# Reviewing antibody variants against the iron donor protein CyaY

The binder, an antibody Fv, covers an acidic surface of CyaY from a Rickettsiales endosymbiont of Stachyamoeba lipophora. This surface runs from a helix through a loop into a strand, and takes in the nearby C-terminus. All structures and binding outcomes here are computed, not measured.

Target sequence: MQMNVIAKAKEEIEVLFDLIDAYDEYEVDLTQGILYIETDFGSYVINVHEVMQELWVSSPKTGAHHFKFDIIQQQWITAKNKELRELFTTELNIKF

Starting design: VH: EVQLVQSGAEVKKPGESLKISCKGSGYTLTYSSSGWVRQMPGKGLEWMGIIKLKSGSTRYSPSFQGQVTISADKSISTAYLQWSSLKASDTAMYYCARTNGELKNFDFWGQGTLVTVSS VL: DIQMTQSPSSLSASVGDRVTITCRASQSVLFLLNWYQQKPGKAPKLLIYAADDLQSGVPSRFSGSGSGTDFTLTISSLQPEDFATYYCQQIRSGPLTFGQGTKVEVK

H: and L: mark the heavy and light chains, each numbered sequentially, and unprefixed residues are the target's. Initially, the heavy chain mainly covers Asp21 through Glu27, plus Asp40, while the light chain meets Asp18, Leu19, Ala22, Lys95 and Phe96.

## 1. L:L32Q

L:Leu32, in CDR-L1, rests against Leu19 and Ala22. With glutamine here, the modelled interface is likely far worse than the starting design's. The variant cannot be placed reliably, and the substitution is dropped. A polar amide probably suits this nonpolar patch poorly.

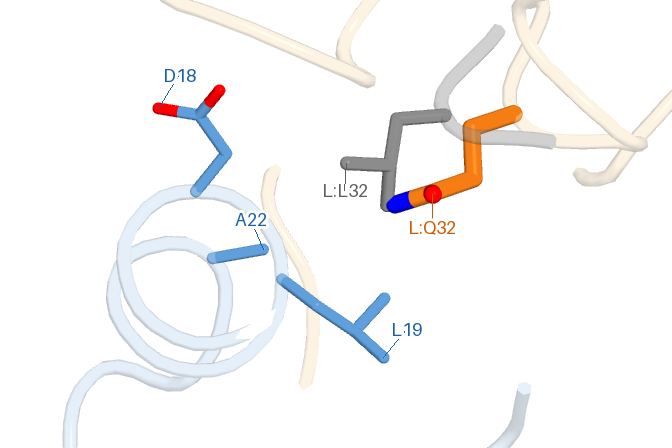
L:L32Q beside Asp18, Leu19 and Ala22, with the old side chain gray, the new one orange and target residues blue. In every panel, a dashed line is a polar contact in that particular model; only those that persist from model to model count as bonds in the text.

## 2. L:R92L

L:Arg92, in CDR-L3, lies along Asp18 and forms a salt bridge with it. The leucine variant is predicted to be the weaker binder, so the starting design stays. Leucine touches Asp18 and Leu19, while L:Leu30 and L:Phe31 lose Leu19. The likely cost is leaving Asp18 without a positive partner.

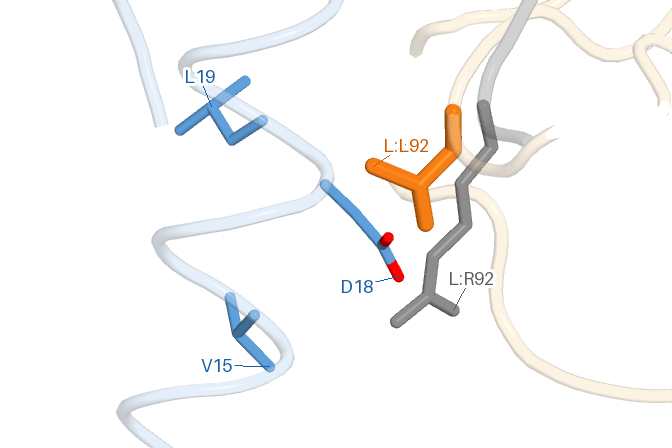
L:R92L with Val15, Asp18 and Leu19.

## 3. L:R92G and L:S93K

L:Arg92 pairs with Asp18, which its neighbour L:Ser93 only grazes. For this variant, we'd expect stronger binding than the starting design's, and both substitutions are carried forward. Glycine makes little contact, but L:Lys93 takes over the packing and the salt bridge. Asp18 apparently accepts a positive charge from either position, though neither substitution is tested alone.

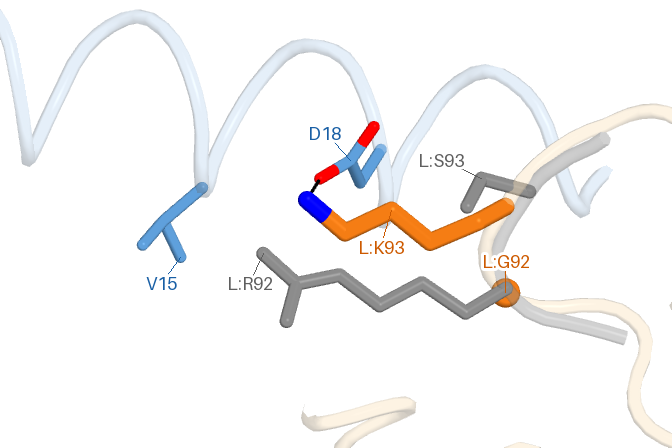
L:R92G and L:S93K near Val15 and Asp18.

## 4. H:S57A, H:E102Y and H:L103R

H:Ser57, in CDR-H2, brushes Glu27. In CDR-H3, H:Glu102 touches Tyr23 and shares a backbone hydrogen bond with Asp24, while H:Leu103 covers Ala22 and Tyr23. The modelled interface is likely far worse than that of the best design so far. No dependable placement emerges, and all three are discarded. Arginine may be unwelcome against Ala22 and Tyr23, but its effect cannot be separated from the others.

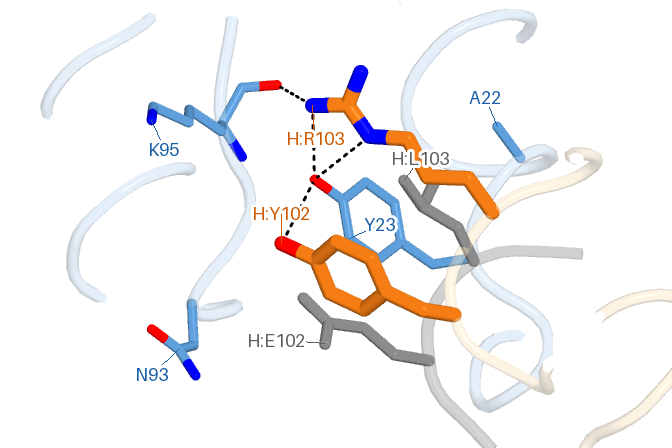
H:E102Y and H:L103R with Ala22, Tyr23, Asn93 and Lys95.

## 5. H:K104R, L:F31I and L:G92R

H:Lys104 hydrogen-bonds to the backbones of Asp21 and Ala22 and pairs with Asp24. L:Phe31 contacts Leu19, Lys95 and Phe96, and L:Gly92 hardly reaches Asp18. Built from variant 3, this is predicted to be the stronger binder, and all three substitutions are kept.

H:Arg104 forms its salt bridge with Asp21 instead and lies against Ala22, keeping that backbone bond. L:Ile31 retains all three partners, and the restored L:Arg92 pairs with Asp18. L:Leu30 gains Val15 and L:Ala50 gains Lys95, although the heavy chain loses some contact with Glu27 and Asp40. Better charge pairing and a closer light-chain fit may both contribute.

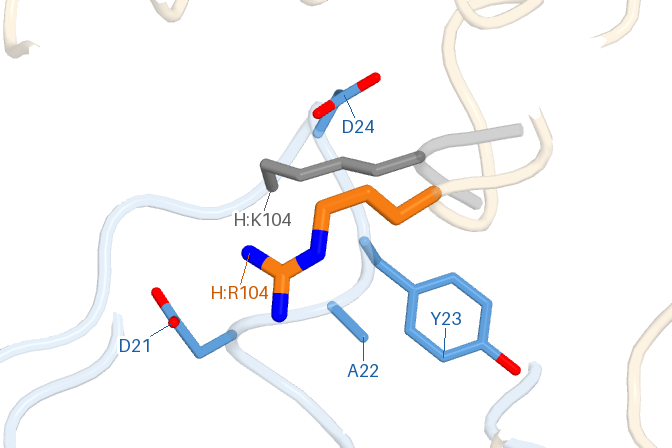
H:K104R with Asp21, Ala22, Tyr23 and Asp24.

## 6. H:L103K

H:Leu103 sits against Ala22 and Tyr23. With lysine, we'd expect weaker binding than for variant 5, which remains the best design so far. Lysine keeps Tyr23 but loses Ala22 and finds no salt bridge. Even on an acidic target, this spot seems to prefer a nonpolar group.

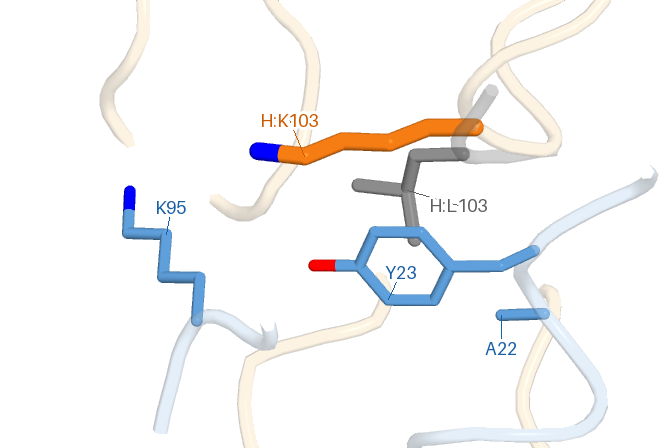
H:L103K with Ala22, Tyr23 and Lys95.

## 7. H:S33I and L:L30R

H:Ser33, in CDR-H1, hydrogen-bonds to Asp24, and L:Leu30 touches Val15 and Leu19. The modelled interface is likely far worse than variant 5's. The binder's position becomes uncertain, and neither substitution is kept. Isoleucine removes a hydroxyl beside Asp24, while arginine brings charge to a hydrophobic patch. Either could be responsible.

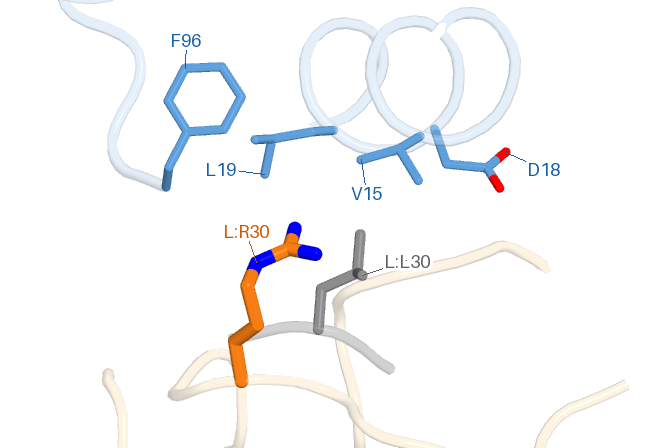
L:L30R with Val15, Asp18, Leu19 and Phe96.

## 8. H:L103F

This substitution replaces H:Leu103, over Ala22 and Tyr23, with an aromatic residue. The variant is predicted to bind more strongly than variant 5 and becomes the best design so far. Phenylalanine keeps both partners, and H:Arg104 adds a hydrogen bond to the Asp21 backbone, while L:Leu32 loses Ala22. That bond also appears in the lysine variant, so the ring's broader nonpolar face is the likelier explanation.

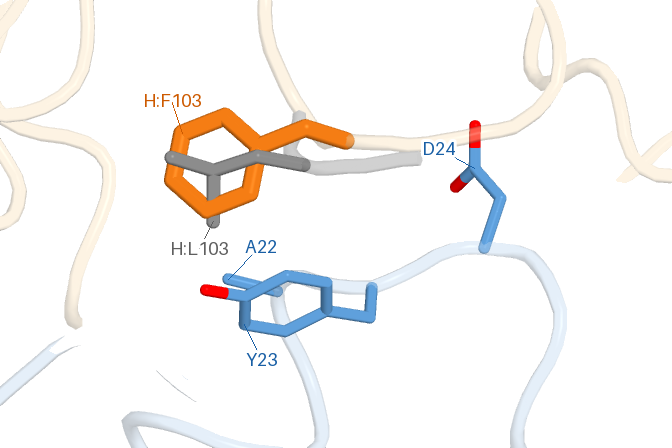
H:L103F with Ala22, Tyr23 and Asp24.

## 9. H:N100G, H:E102P and H:R104Y

H:Asn100 has no lasting target contact, H:Glu102 bonds to the Asp24 backbone, and H:Arg104 grips Asp21 and Ala22. We'd expect far weaker binding than for variant 8, so none is retained. The binder shifts, with proline just reaching Tyr36 and neither glycine nor tyrosine holding the target. Proline lacks a backbone NH and tyrosine lacks a positive charge, so together they may unseat CDR-H3.

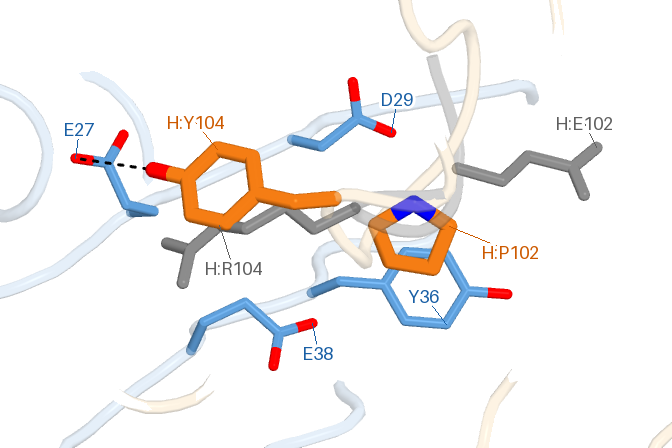
H:R104Y and H:E102P near Glu27, Asp29, Tyr36 and Glu38, with the old binder laid onto the new pose.

## 10. H:G101A

H:Gly101, in CDR-H3, lightly contacts Asp24 and Glu25. With alanine, the modelled interface is likely far worse than variant 8's. No reliable pose is found, and glycine stays. Such light contacts do not explain the loss, but the loop may need a backbone shape that glycine adopts most easily.

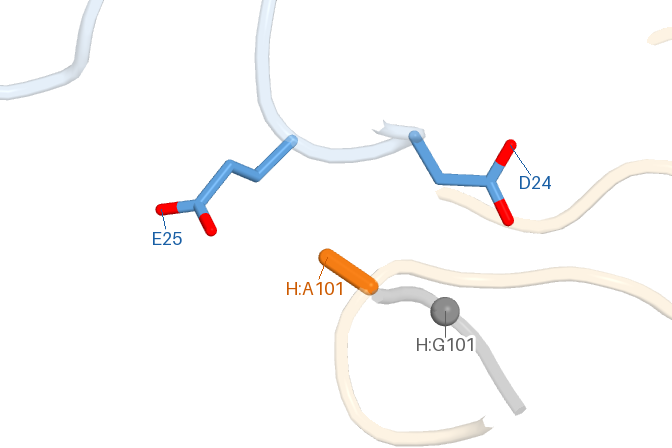
H:G101A near Asp24 and Glu25, with the variant laid onto the earlier design's pose.

## 11. H:E102M

H:Glu102 meets Asp24 backbone to backbone. The methionine variant is predicted to be a weaker binder than variant 8 and is set aside. The backbone bond survives, but H:Lys52 loses a salt bridge to Asp21. The local contacts do not reveal why glutamate is preferred.

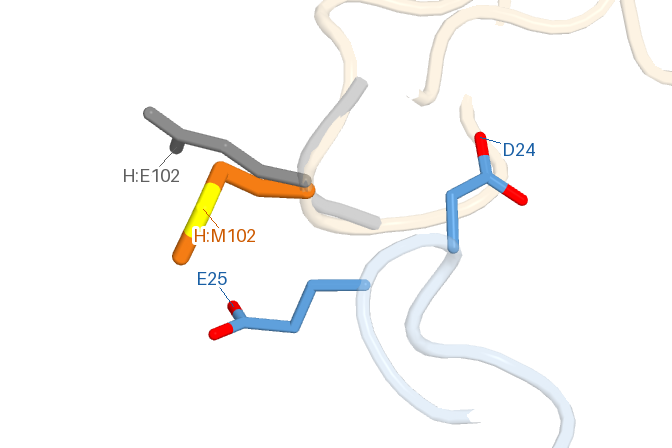
H:E102M with Asp24 and Glu25.

## 12. L:I31F and L:D53E

L:Ile31 touches Leu19, Lys95 and Phe96, and L:Asp53, in CDR-L2, pairs with Lys95. We'd expect weaker binding than for variant 8, which stands. Glutamate preserves the salt bridge, but phenylalanine keeps only Leu19. L:Ala50 loses Lys95 and L:Leu30 loses Val15, though CDR-H3 gains contacts with Asp21 and Asp24. The two larger side chains may together loosen the light chain's fit.

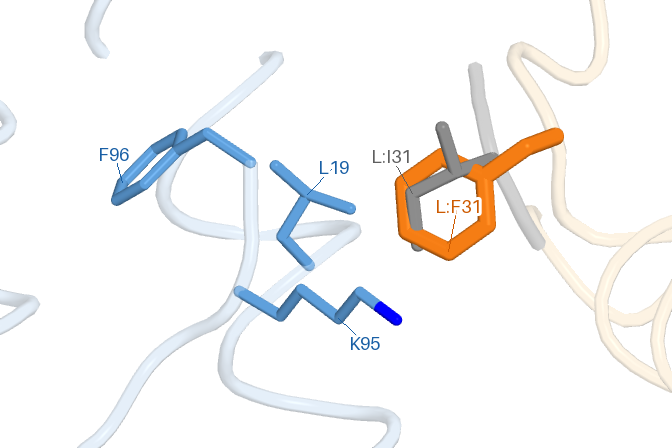
L:I31F with Leu19, Lys95 and Phe96.

## 13. H:L53Y, H:F103I and L:I31Y

H:Leu53 makes no steady target contact, H:Phe103 covers Ala22 and Tyr23, and L:Ile31 spans Leu19, Lys95 and Phe96. The modelled interface is likely worse than variant 8's, so these substitutions are dropped. H:Tyr53 stays clear of the target, and H:Ile103 keeps both partners. L:Tyr31 hydrogen-bonds to the Lys95 backbone but gives up Phe96, and the Val15 contact and the H:Lys52 bridge to Asp21 also go. Reduced nonpolar coverage is a plausible shared cause.

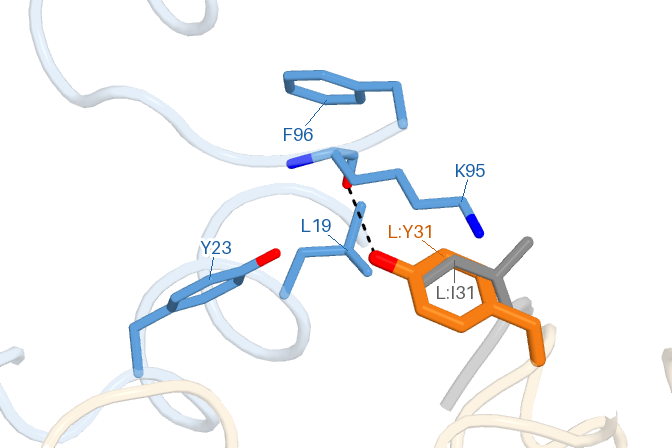
L:I31Y with Leu19, Tyr23, Lys95 and Phe96.

## 14. H:G101R

H:Gly101 skims the acidic pair Asp24 and Glu25. The arginine variant is predicted to bind more weakly than variant 8 and is not kept. Arginine also only skims them, forming no salt bridge. It costs less than alanine, so crowding alone is an unlikely explanation, and a backbone preference for glycine remains possible.

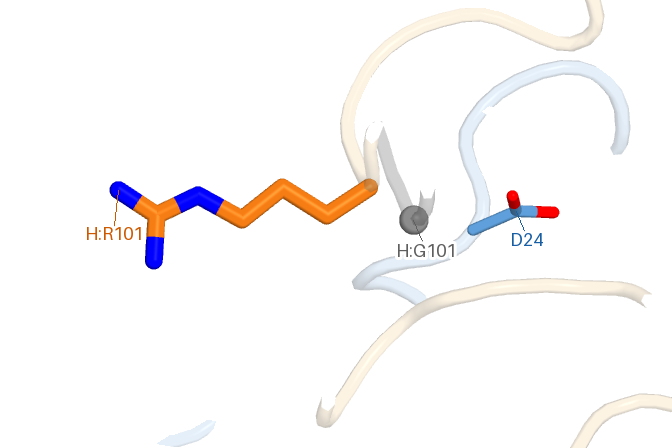
H:G101R beside Asp24.

## 15. H:S32A, H:T99I and H:G101F

H:Ser32 brushes Asp24, H:Thr99 hydrogen-bonds to it, and H:Gly101 lies near Asp24 and Glu25. We'd expect far weaker binding than for variant 8. No convincing placement emerges, and all three are discarded. Removing two hydroxyls near Asp24 may compound the loss of glycine.

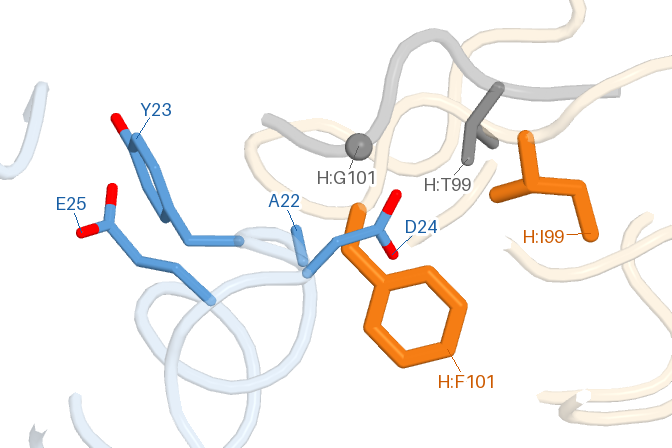
H:G101F and H:T99I near Ala22, Tyr23, Asp24 and Glu25, with the variant laid onto the earlier design's pose.

## The final design and what the target wants

Variant 8 is the best overall, with a confidently modelled interface and far better predicted binding than the starting design. It carries H:L103F, H:K104R, L:F31I and L:S93K, with L:Arg92 restored.

Final design: VH: EVQLVQSGAEVKKPGESLKISCKGSGYTLTYSSSGWVRQMPGKGLEWMGIIKLKSGSTRYSPSFQGQVTISADKSISTAYLQWSSLKASDTAMYYCARTNGEFRNFDFWGQGTLVTVSS VL: DIQMTQSPSSLSASVGDRVTITCRASQSVLILLNWYQQKPGKAPKLLIYAADDLQSGVPSRFSGSGSGTDFTLTISSLQPEDFATYYCQQIRKGPLTFGQGTKVEVK

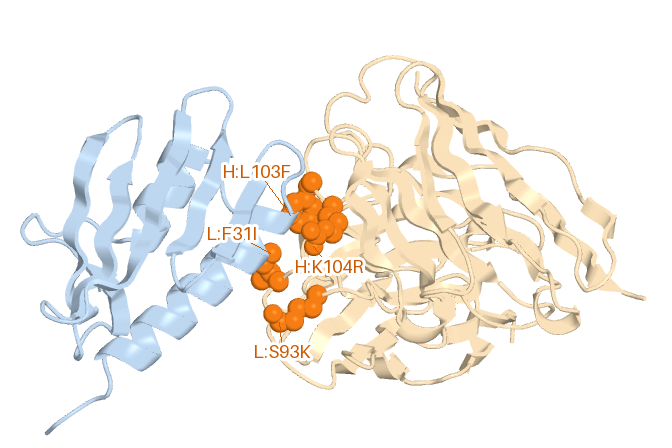
The final complex, with the target pale blue, the binder pale orange and side chains that differ from the start as orange spheres.

The predictions favor positive side chains that reach a carboxylate: L:Arg92 and L:Lys93 at Asp18, H:Arg104 at Asp21, and H:Lys52 at Asp21 and Glu27. Lys95 takes the opposite charge, from L:Asp52 and L:Asp53. Asp24 is held by the small polar residues H:Ser33 and H:Thr99 and by the backbone of H:Glu102, although the two hydroxyls are only ever removed alongside other substitutions.

Elsewhere, the predictions favor nonpolar cover: phenylalanine at H:103 over Ala22 and Tyr23, and aliphatic residues at L:30, L:31 and L:32 around Val15, Leu19 and Phe96. They argue against charged or strongly polar groups on these patches, leaving Asp18 unpaired, and replacing H:Gly101 or H:Glu102, however dispensable those two look from their contacts.